# Reading the interface of a minibinder for SsrA-binding protein

We begin with a 92-residue helical minibinder that rests its second and third helices, and the loop after them, against bacterial SsrA-binding protein.

Here is the target: MKVVAQNRRARFELEILDTLEAGIVLQGSEVKSLRAGQCEMVDGFVRVETGEAFMHKVRIAEYSHGGYSNHEPTRKRKLLVHKREADQLRVKMEEKGLTIVPLKIYFNEKGKVKVEIGIGRGKKAHDKRKATKDRETKREIDREMRRRR

And here is the starting design: MDFERFEELVERALEIIENGDDEEEFYDLLQELGQMLLESGDPDIEELGEKVIILWYKLDDPDYGPDDEEDPEELIAKYFSMMEDYIERDSQ

Co-folded model of the target and the binder:
Amino acid sequence: MKVVAQNRRARFELEILDTLEAGIVLQGSEVKSLRAGQCEMVDGFVRVETGEAFMHKVRIAEYSHGGYSNHEPTRKRKLLVHKREADQLRVKMEEKGLTIVPLKIYFNEKGKVKVEIGIGRGKKAHDKRKATKDRETKREIDREMRRRR
Amino acid sequence: MDFERFEELVERALEIIENGDDEEEFYDLLQELGQMLLESGDPDIEELGEKVIILWYKLDDPDYGPDDEEDPEELIAKYFSMMEDYIERDSQ
Repeated sequence: MKVVAQNRRARFELEILDTLEAGIVLQGSEVKSLRAGQCEMVDGFVRVETGEAFMHKVRIAEYSHGGYSNHEPTRKRKLLVHKREADQLRVKMEEKGLTIVPLKIYFNEKGKVKVEIGIGRGKKAHDKRKATKDRETKREIDREMRRRR
Repeated sequence: MDFERFEELVERALEIIENGDDEEEFYDLLQELGQMLLESGDPDIEELGEKVIILWYKLDDPDYGPDDEEDPEELIAKYFSMMEDYIERDSQ
């Protein structure tokens, strides 16, 4: 598995409740750009449209100077998920407080591009800061306890 | 798109189908052909490219996408027939 890009903002801002793996329909120029690591996922989201899943707002840089002749960097891209997963995503998309986002894009062992999709719930800003602080504080306390022994 | 290369890859894939030799190479050709079709600039040909890529994923995981009523072998024959028609029309 070779990870091309990760959506760090999504993991910081969302509590990820479930994940699933998707295929993705890409042009050759897009695959070449992904091999070069030219992908930005921070604004990405997933929607289900007429029973099909699509990834929006993920930027894959142009591989050549051809402009429209290759690919538009932020074009909507079709995702391939299992049949029941498409229905699951549609239902979750309509549930209040839930967001569907691409978490990472990678090449699997067979060389196929895959996208990990997360179903997440927003974290409140206070809860994110407190959770981070509590973890750091606990580590510091544990070190002090060891030193006094 | 590089049409001469597309024709060469279609010919090679058809040769593999007839001889039944390197299935792994056929799998790689299917991916490349689909990606090239998606870069054609013609909406009907791009739609074919999308179907070829979907088939390519489904060969590894048959549960991807909606339930297919068509057998993968039939889809392969259908899509390569459409590629041959495209080659013939464009060569005139």

Every structure and outcome we discuss is inferred from computational predictions, with nothing measured.

The binder's second helix lies along the target's Val25 to Ser29. Its third helix sets Tyr57 against the target's strands and offers acidic side chains to target Lys78, Lys110 and Lys112. The following loop covers target Leu80 to Lys83. Each round mutates the baseline, our best design so far, and only improvements carry forward.

## Round 1: D60Y

Swapped into the baseline, D60Y severely impairs predicted binding. Asp60, on the binder's third helix, forms salt bridges with target Lys110 and Lys112. Tyrosine merely touches Lys110, and nearby hydrogen bonds disappear too. An aromatic ring seems a poor substitute for negative charge here.

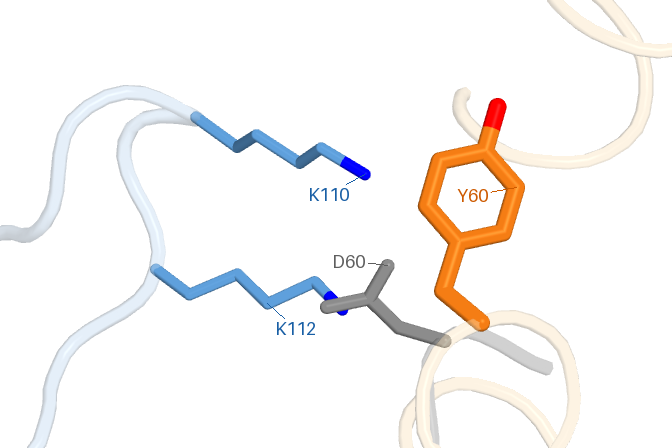
D60Y beside target Lys110 and Lys112, with the old side chain gray, the new one orange and target residues blue. These views use one predicted model apiece and draw its polar contacts as dashes; the text goes by what most predictions agree on, which may be fewer bonds.

## Round 2: E50Y

The prediction for E50Y: strongly affinity-reducing. On the same helix, Glu50 leans against target Val25 and pairs with target Lys78. Tyrosine keeps the valine contact but cannot form the salt bridge, which plausibly explains the drop.

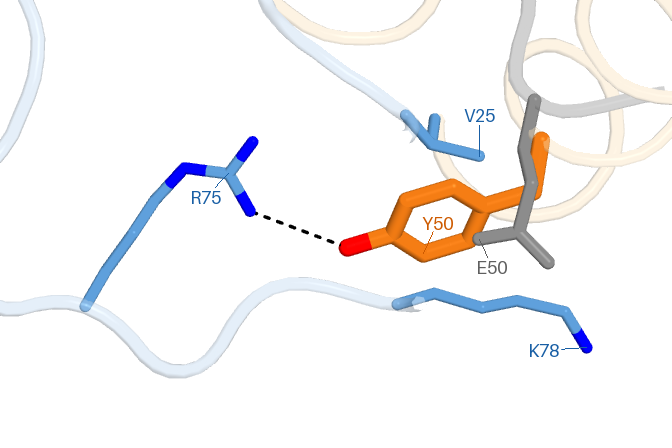
E50Y with target Val25, Arg75 and Lys78.

## Round 3: E50H

Taken on its own, E50H appears to strongly disfavor modelled binding. Histidine touches target Val25 and Lys78, yet the salt bridge is again missing. Simply reaching the lysine is apparently insufficient.

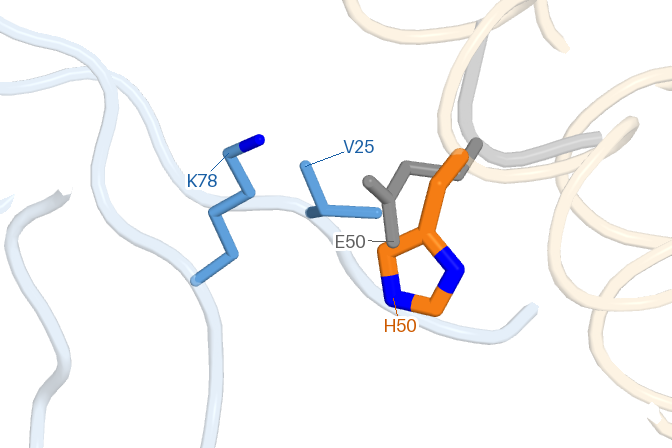
E50H with target Val25 and Lys78.

## Round 4: Y64V and D67Q

Introducing Y64V and D67Q is expected to leave binding about the same. In the binder's loop, valine preserves tyrosine's contacts with target Leu80, Val81 and His82, but drops its hydrogen bond to target Lys114. Gln67 gives up aspartate's salt bridge to target Lys83. These polar links look dispensable, but we keep the existing baseline.

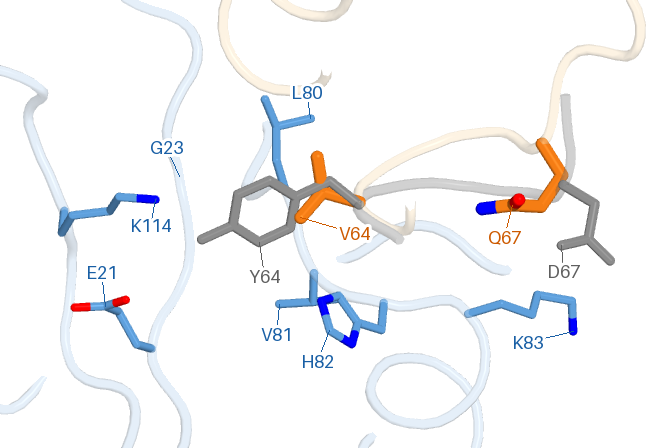
Y64V and D67Q near target Leu80, Val81, His82, Lys83 and Lys114.

## Round 5: E50K

Placed in the baseline, E50K impairs predicted binding. Contact with target Val25 survives, and binder Ile54 now reaches target Lys78, but a positive side chain cannot pair with that lysine. Again, the missing acid is the likely cause.

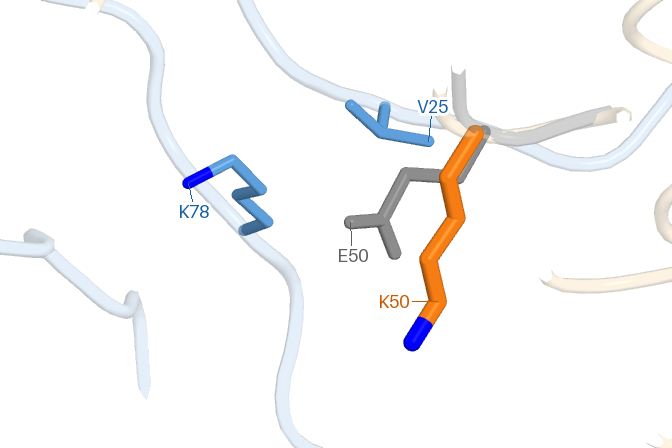
E50K beside target Val25 and Lys78.

## Round 6: L38V

The computed verdict on L38V: affinity-reducing. Leu38, on the binder's second helix, spans target Val25 and Gln27. The shorter valine reaches only Val25. Lost reach may matter, as may valine's weaker preference for helices.

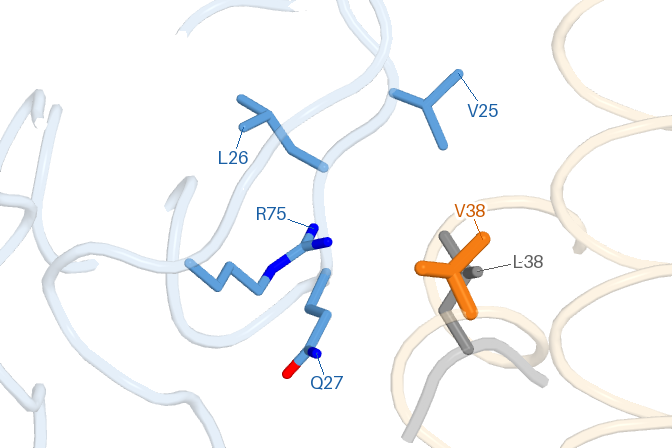
L38V with target Val25, Leu26, Gln27 and Arg75.

## Round 7: Q35G

By itself, Q35G appears to favor modelled binding, and it enters the baseline. Gln35, on the binder's second helix, rests against target Gln27 and Gly28. Glycine instead makes a hydrogen bond between its backbone and that of Gly28, while binder Glu39 gains a hydrogen bond to target Ser29. Removing the glutamine side chain may let this helix settle more snugly.

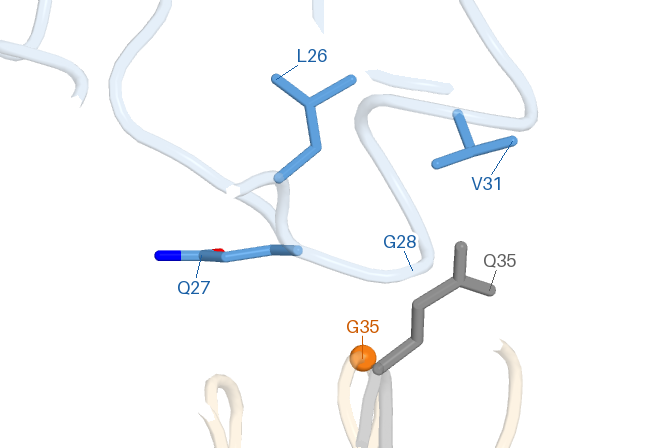
Q35G with target Leu26, Gln27, Gly28 and Val31.

## Round 8: L38S

Introducing L38S is predicted to lower binding. Serine retains target Gln27 but loses Val25, and neighboring binder Glu39 loses its new bond to target Ser29. Together with valine, this suggests that position 38 benefits from leucine's hydrophobic bulk.

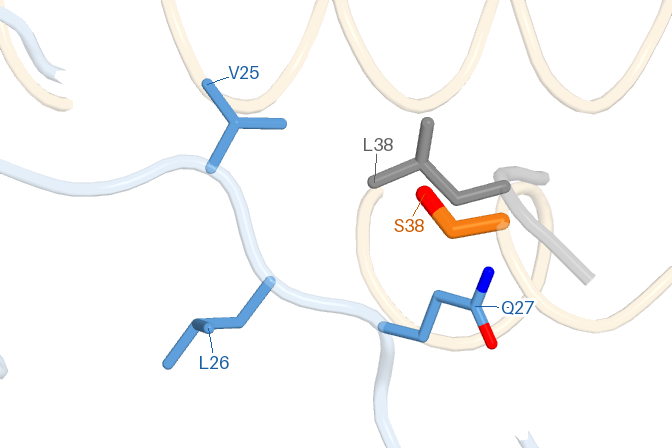
L38S with target Val25, Leu26 and Gln27.

## Round 9: M1F and E39I

Swapped into the baseline, M1F and E39I sharply impair predicted binding. Binder Met1 only grazes target Tyr68, and phenylalanine finds no lasting partner. Binder Glu39 hydrogen-bonds to target Gly28 and Ser29, whereas nonpolar isoleucine only touches Gln27. Binder Gly35 loses its backbone bond as well. Position 39 is the likelier culprit, though the pair prevents a firm assignment.

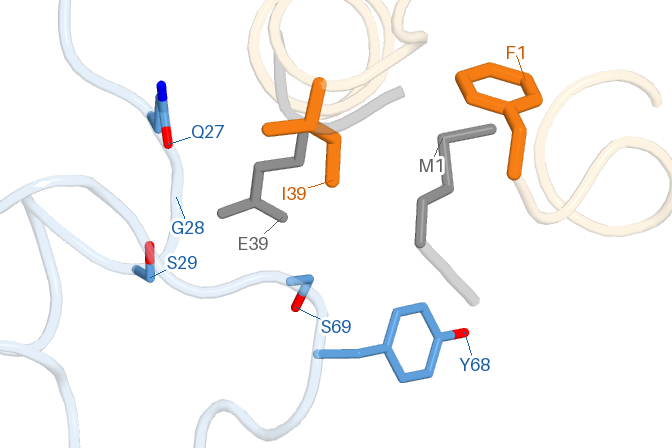
E39I and M1F with target Gln27, Gly28, Ser29 and Tyr68.

## Round 10: D2I and I54F

The prediction for D2I with I54F: strongly affinity-reducing. Near the binder's beginning, Ile2 loses aspartate's contact with target Tyr68. On the third helix, Phe54 meets target Leu80 as isoleucine does, but hydrogen bonds to target Gly28 and Ser29 are lost elsewhere. The ring might shift the binder, although neither mutation is isolated.

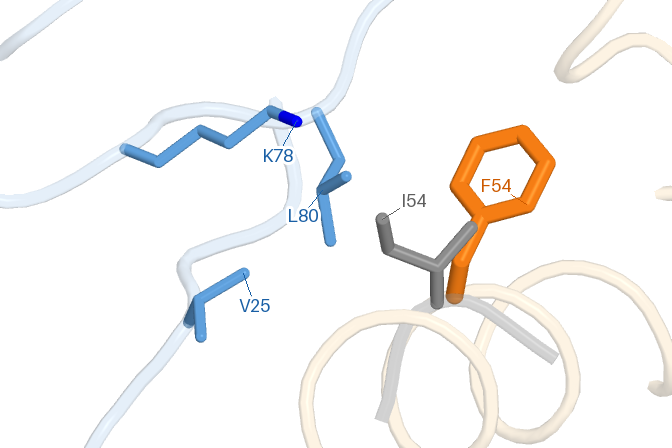
I54F with target Val25, Lys78 and Leu80.

## Round 11: I54V and D61G

Taken together, I54V and D61G appear to strongly disfavor modelled binding. In the baseline, Ile54 touches target Leu80, and loop residue Asp61 hydrogen-bonds to target His82. The mutant cannot be placed reliably on the target, so contacts cannot explain the result.

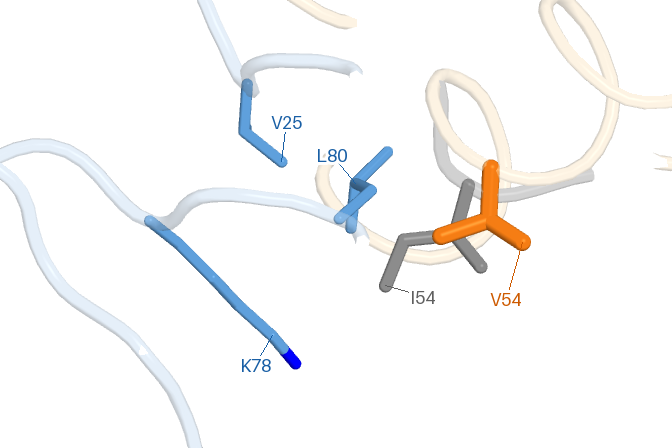
I54V with target Val25, Lys78 and Leu80.

## Round 12: Y57F

Introducing Y57F is expected to lower binding greatly. The binder's ring still nestles among target Gly23, Ile24, Leu80, Lys112 and Lys114. Without the hydroxyl, however, hydrogen bonds to the target backbone at Ile24 and Val113 vanish. So small a chemical change points to those bonds as an anchor.

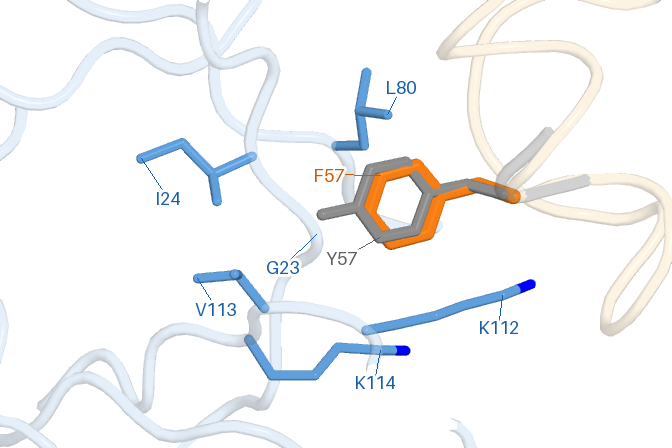
Y57F among target Gly23, Ile24, Leu80, Lys112, Val113 and Lys114.

## Round 13: E39I and E50D

Placed in the baseline, E39I and E50D severely impair predicted binding. Binder Asp50 keeps the salt bridge to target Lys78 but lets go of Val25. Binder Ile39 again forfeits the hydrogen bonds to target Gly28 and Ser29. Suspicion of E39I grows, though the shorter acid may contribute.

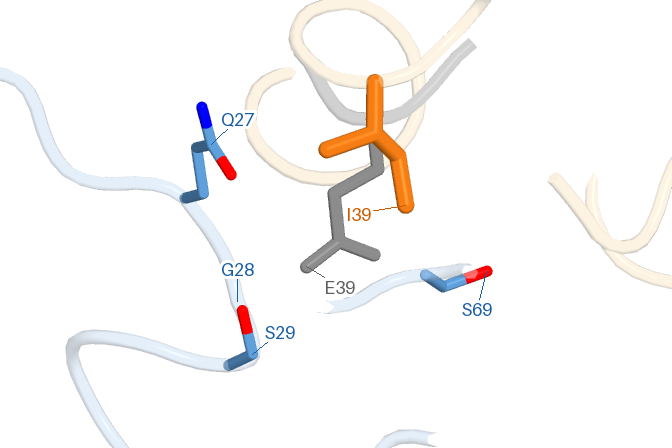
E39I with target Gln27, Gly28, Ser29 and Ser69.

## Round 14: G35E and D61E

The computed verdict on G35E with D61E: roughly affinity-neutral, so the baseline stands. Binder Glu35 trades glycine's backbone bond for contact with target Gln27 and Gly28. Binder Glu61 leaves target His82 and approaches the like-charged target Glu21. These contacts do not readily explain the tie, but glycine is apparently not the only workable residue at 35.

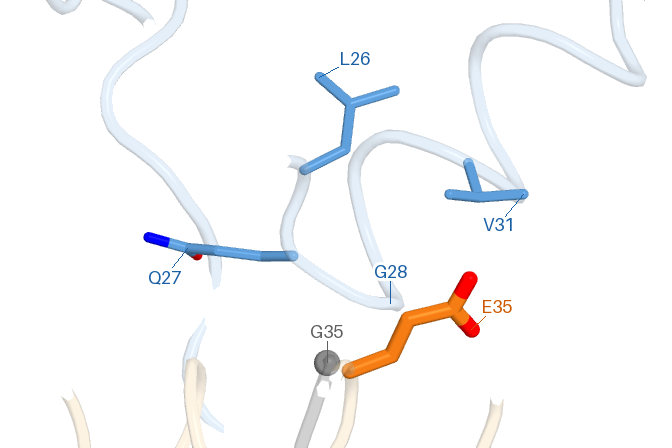
G35E with target Leu26, Gln27, Gly28 and Val31.

## Round 15: Y27E

Taken on its own, Y27E appears to favor modelled binding, and we carry it forward. Tyr27, on the binder's second helix, hydrogen-bonds to target Lys112 in the starting design but has no stable partner in the current baseline. Glutamate forms a salt bridge with that lysine, probably putting an idle position to work.

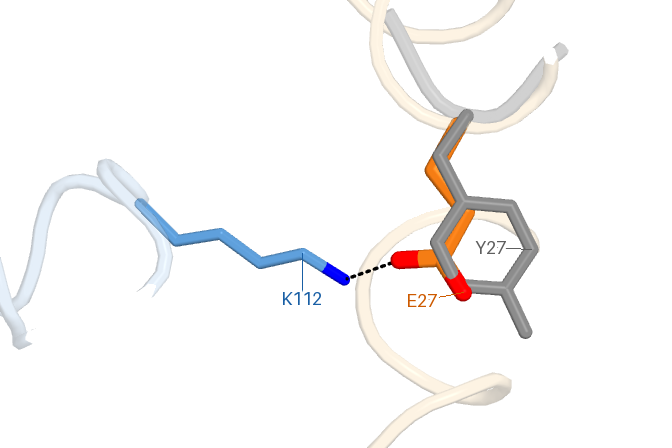
Y27E beside target Lys112.

## Round 16: Q31R and D60A

Introducing Q31R and D60A is predicted to lower binding sharply. Gln31, on the binder's second helix, only brushes target Val31 and Arg35, while arginine hydrogen-bonds to the backbone of target Leu26. But binder Ala60 loses the salt bridges to target Lys110 and Lys112, and contacts with target Gly28 slip. This echoes D60Y, although arginine could share the blame.

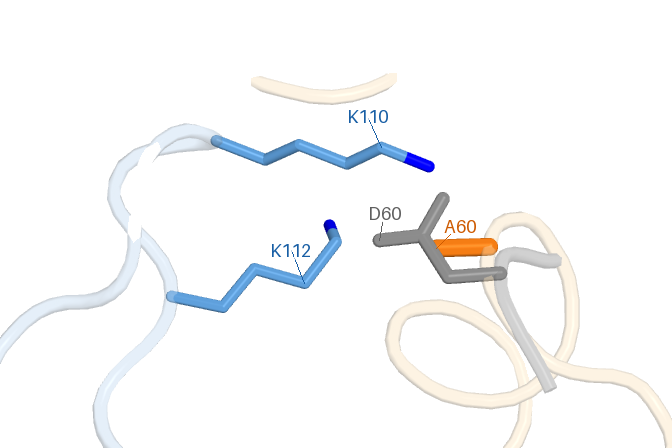
D60A with target Lys110 and Lys112.

## Round 17: W56N and G65Q

Swapped into the baseline, W56N and G65Q boost predicted binding, and both stay. On the binder's third helix, Asn56 keeps a backbone hydrogen bond to target Lys112 while shedding tryptophan's packing. In the loop, Gln65 keeps the backbone bond to target Val81 and adds contact with target Lys83.

Binder Glu27 now also pairs with target Lys110 and presses against Lys112, while binder Leu38 leaves target Val25. Removing tryptophan may make room around the lysines, but either mutation could supply the gain.

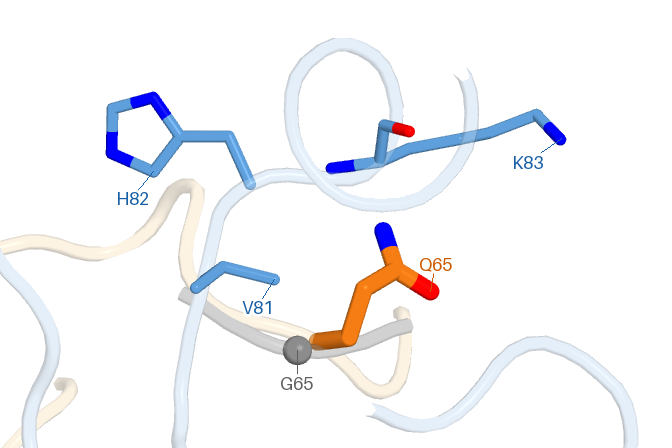
G65Q with target Val81, His82 and Lys83.

## Q35G, Y27E, W56N and G65Q together

Our best design carries these four mutations, and its predicted binding is far better than the start's, with a confidently modelled interface.

Here is its sequence: MDFERFEELVERALEIIENGDDEEEFEDLLQELGGMLLESGDPDIEELGEKVIILNYKLDDPDYQPDDEEDPEELIAKYFSMMEDYIERDSQ

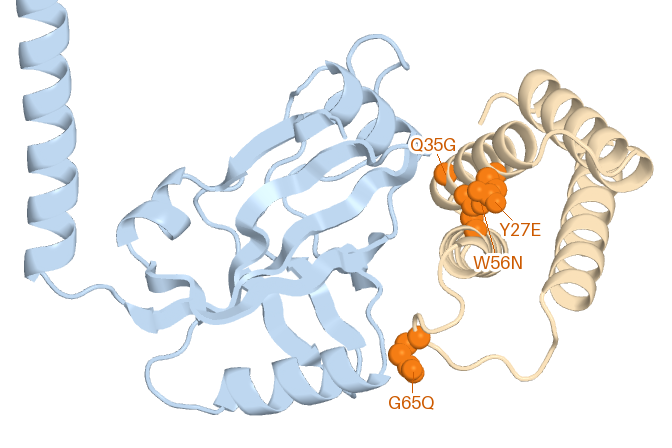
The final complex, with the target pale blue, the binder pale orange and side chains that differ from the start as orange spheres.

So what does this target want? The predictions favor acids facing its lysines: binder Glu50 for target Lys78, and binder Glu27 and Asp60 for target Lys110 and Lys112. They also favor hydrogen bonds to the target's backbone, most clearly from the binder's Tyr57, and probably from its Glu39 and Gly35.

Elsewhere on the binder, they favor leucine at 38, while isoleucine remains the cautious choice at 54. Asn56 and Gln65 help as a pair, and the loop tolerates some change at 64 and 67. The changes to avoid, by these predictions, are removing the negative charge at 50 or 60, shrinking Leu38, stripping the hydroxyl from Tyr57 and, probably, making position 39 hydrophobic.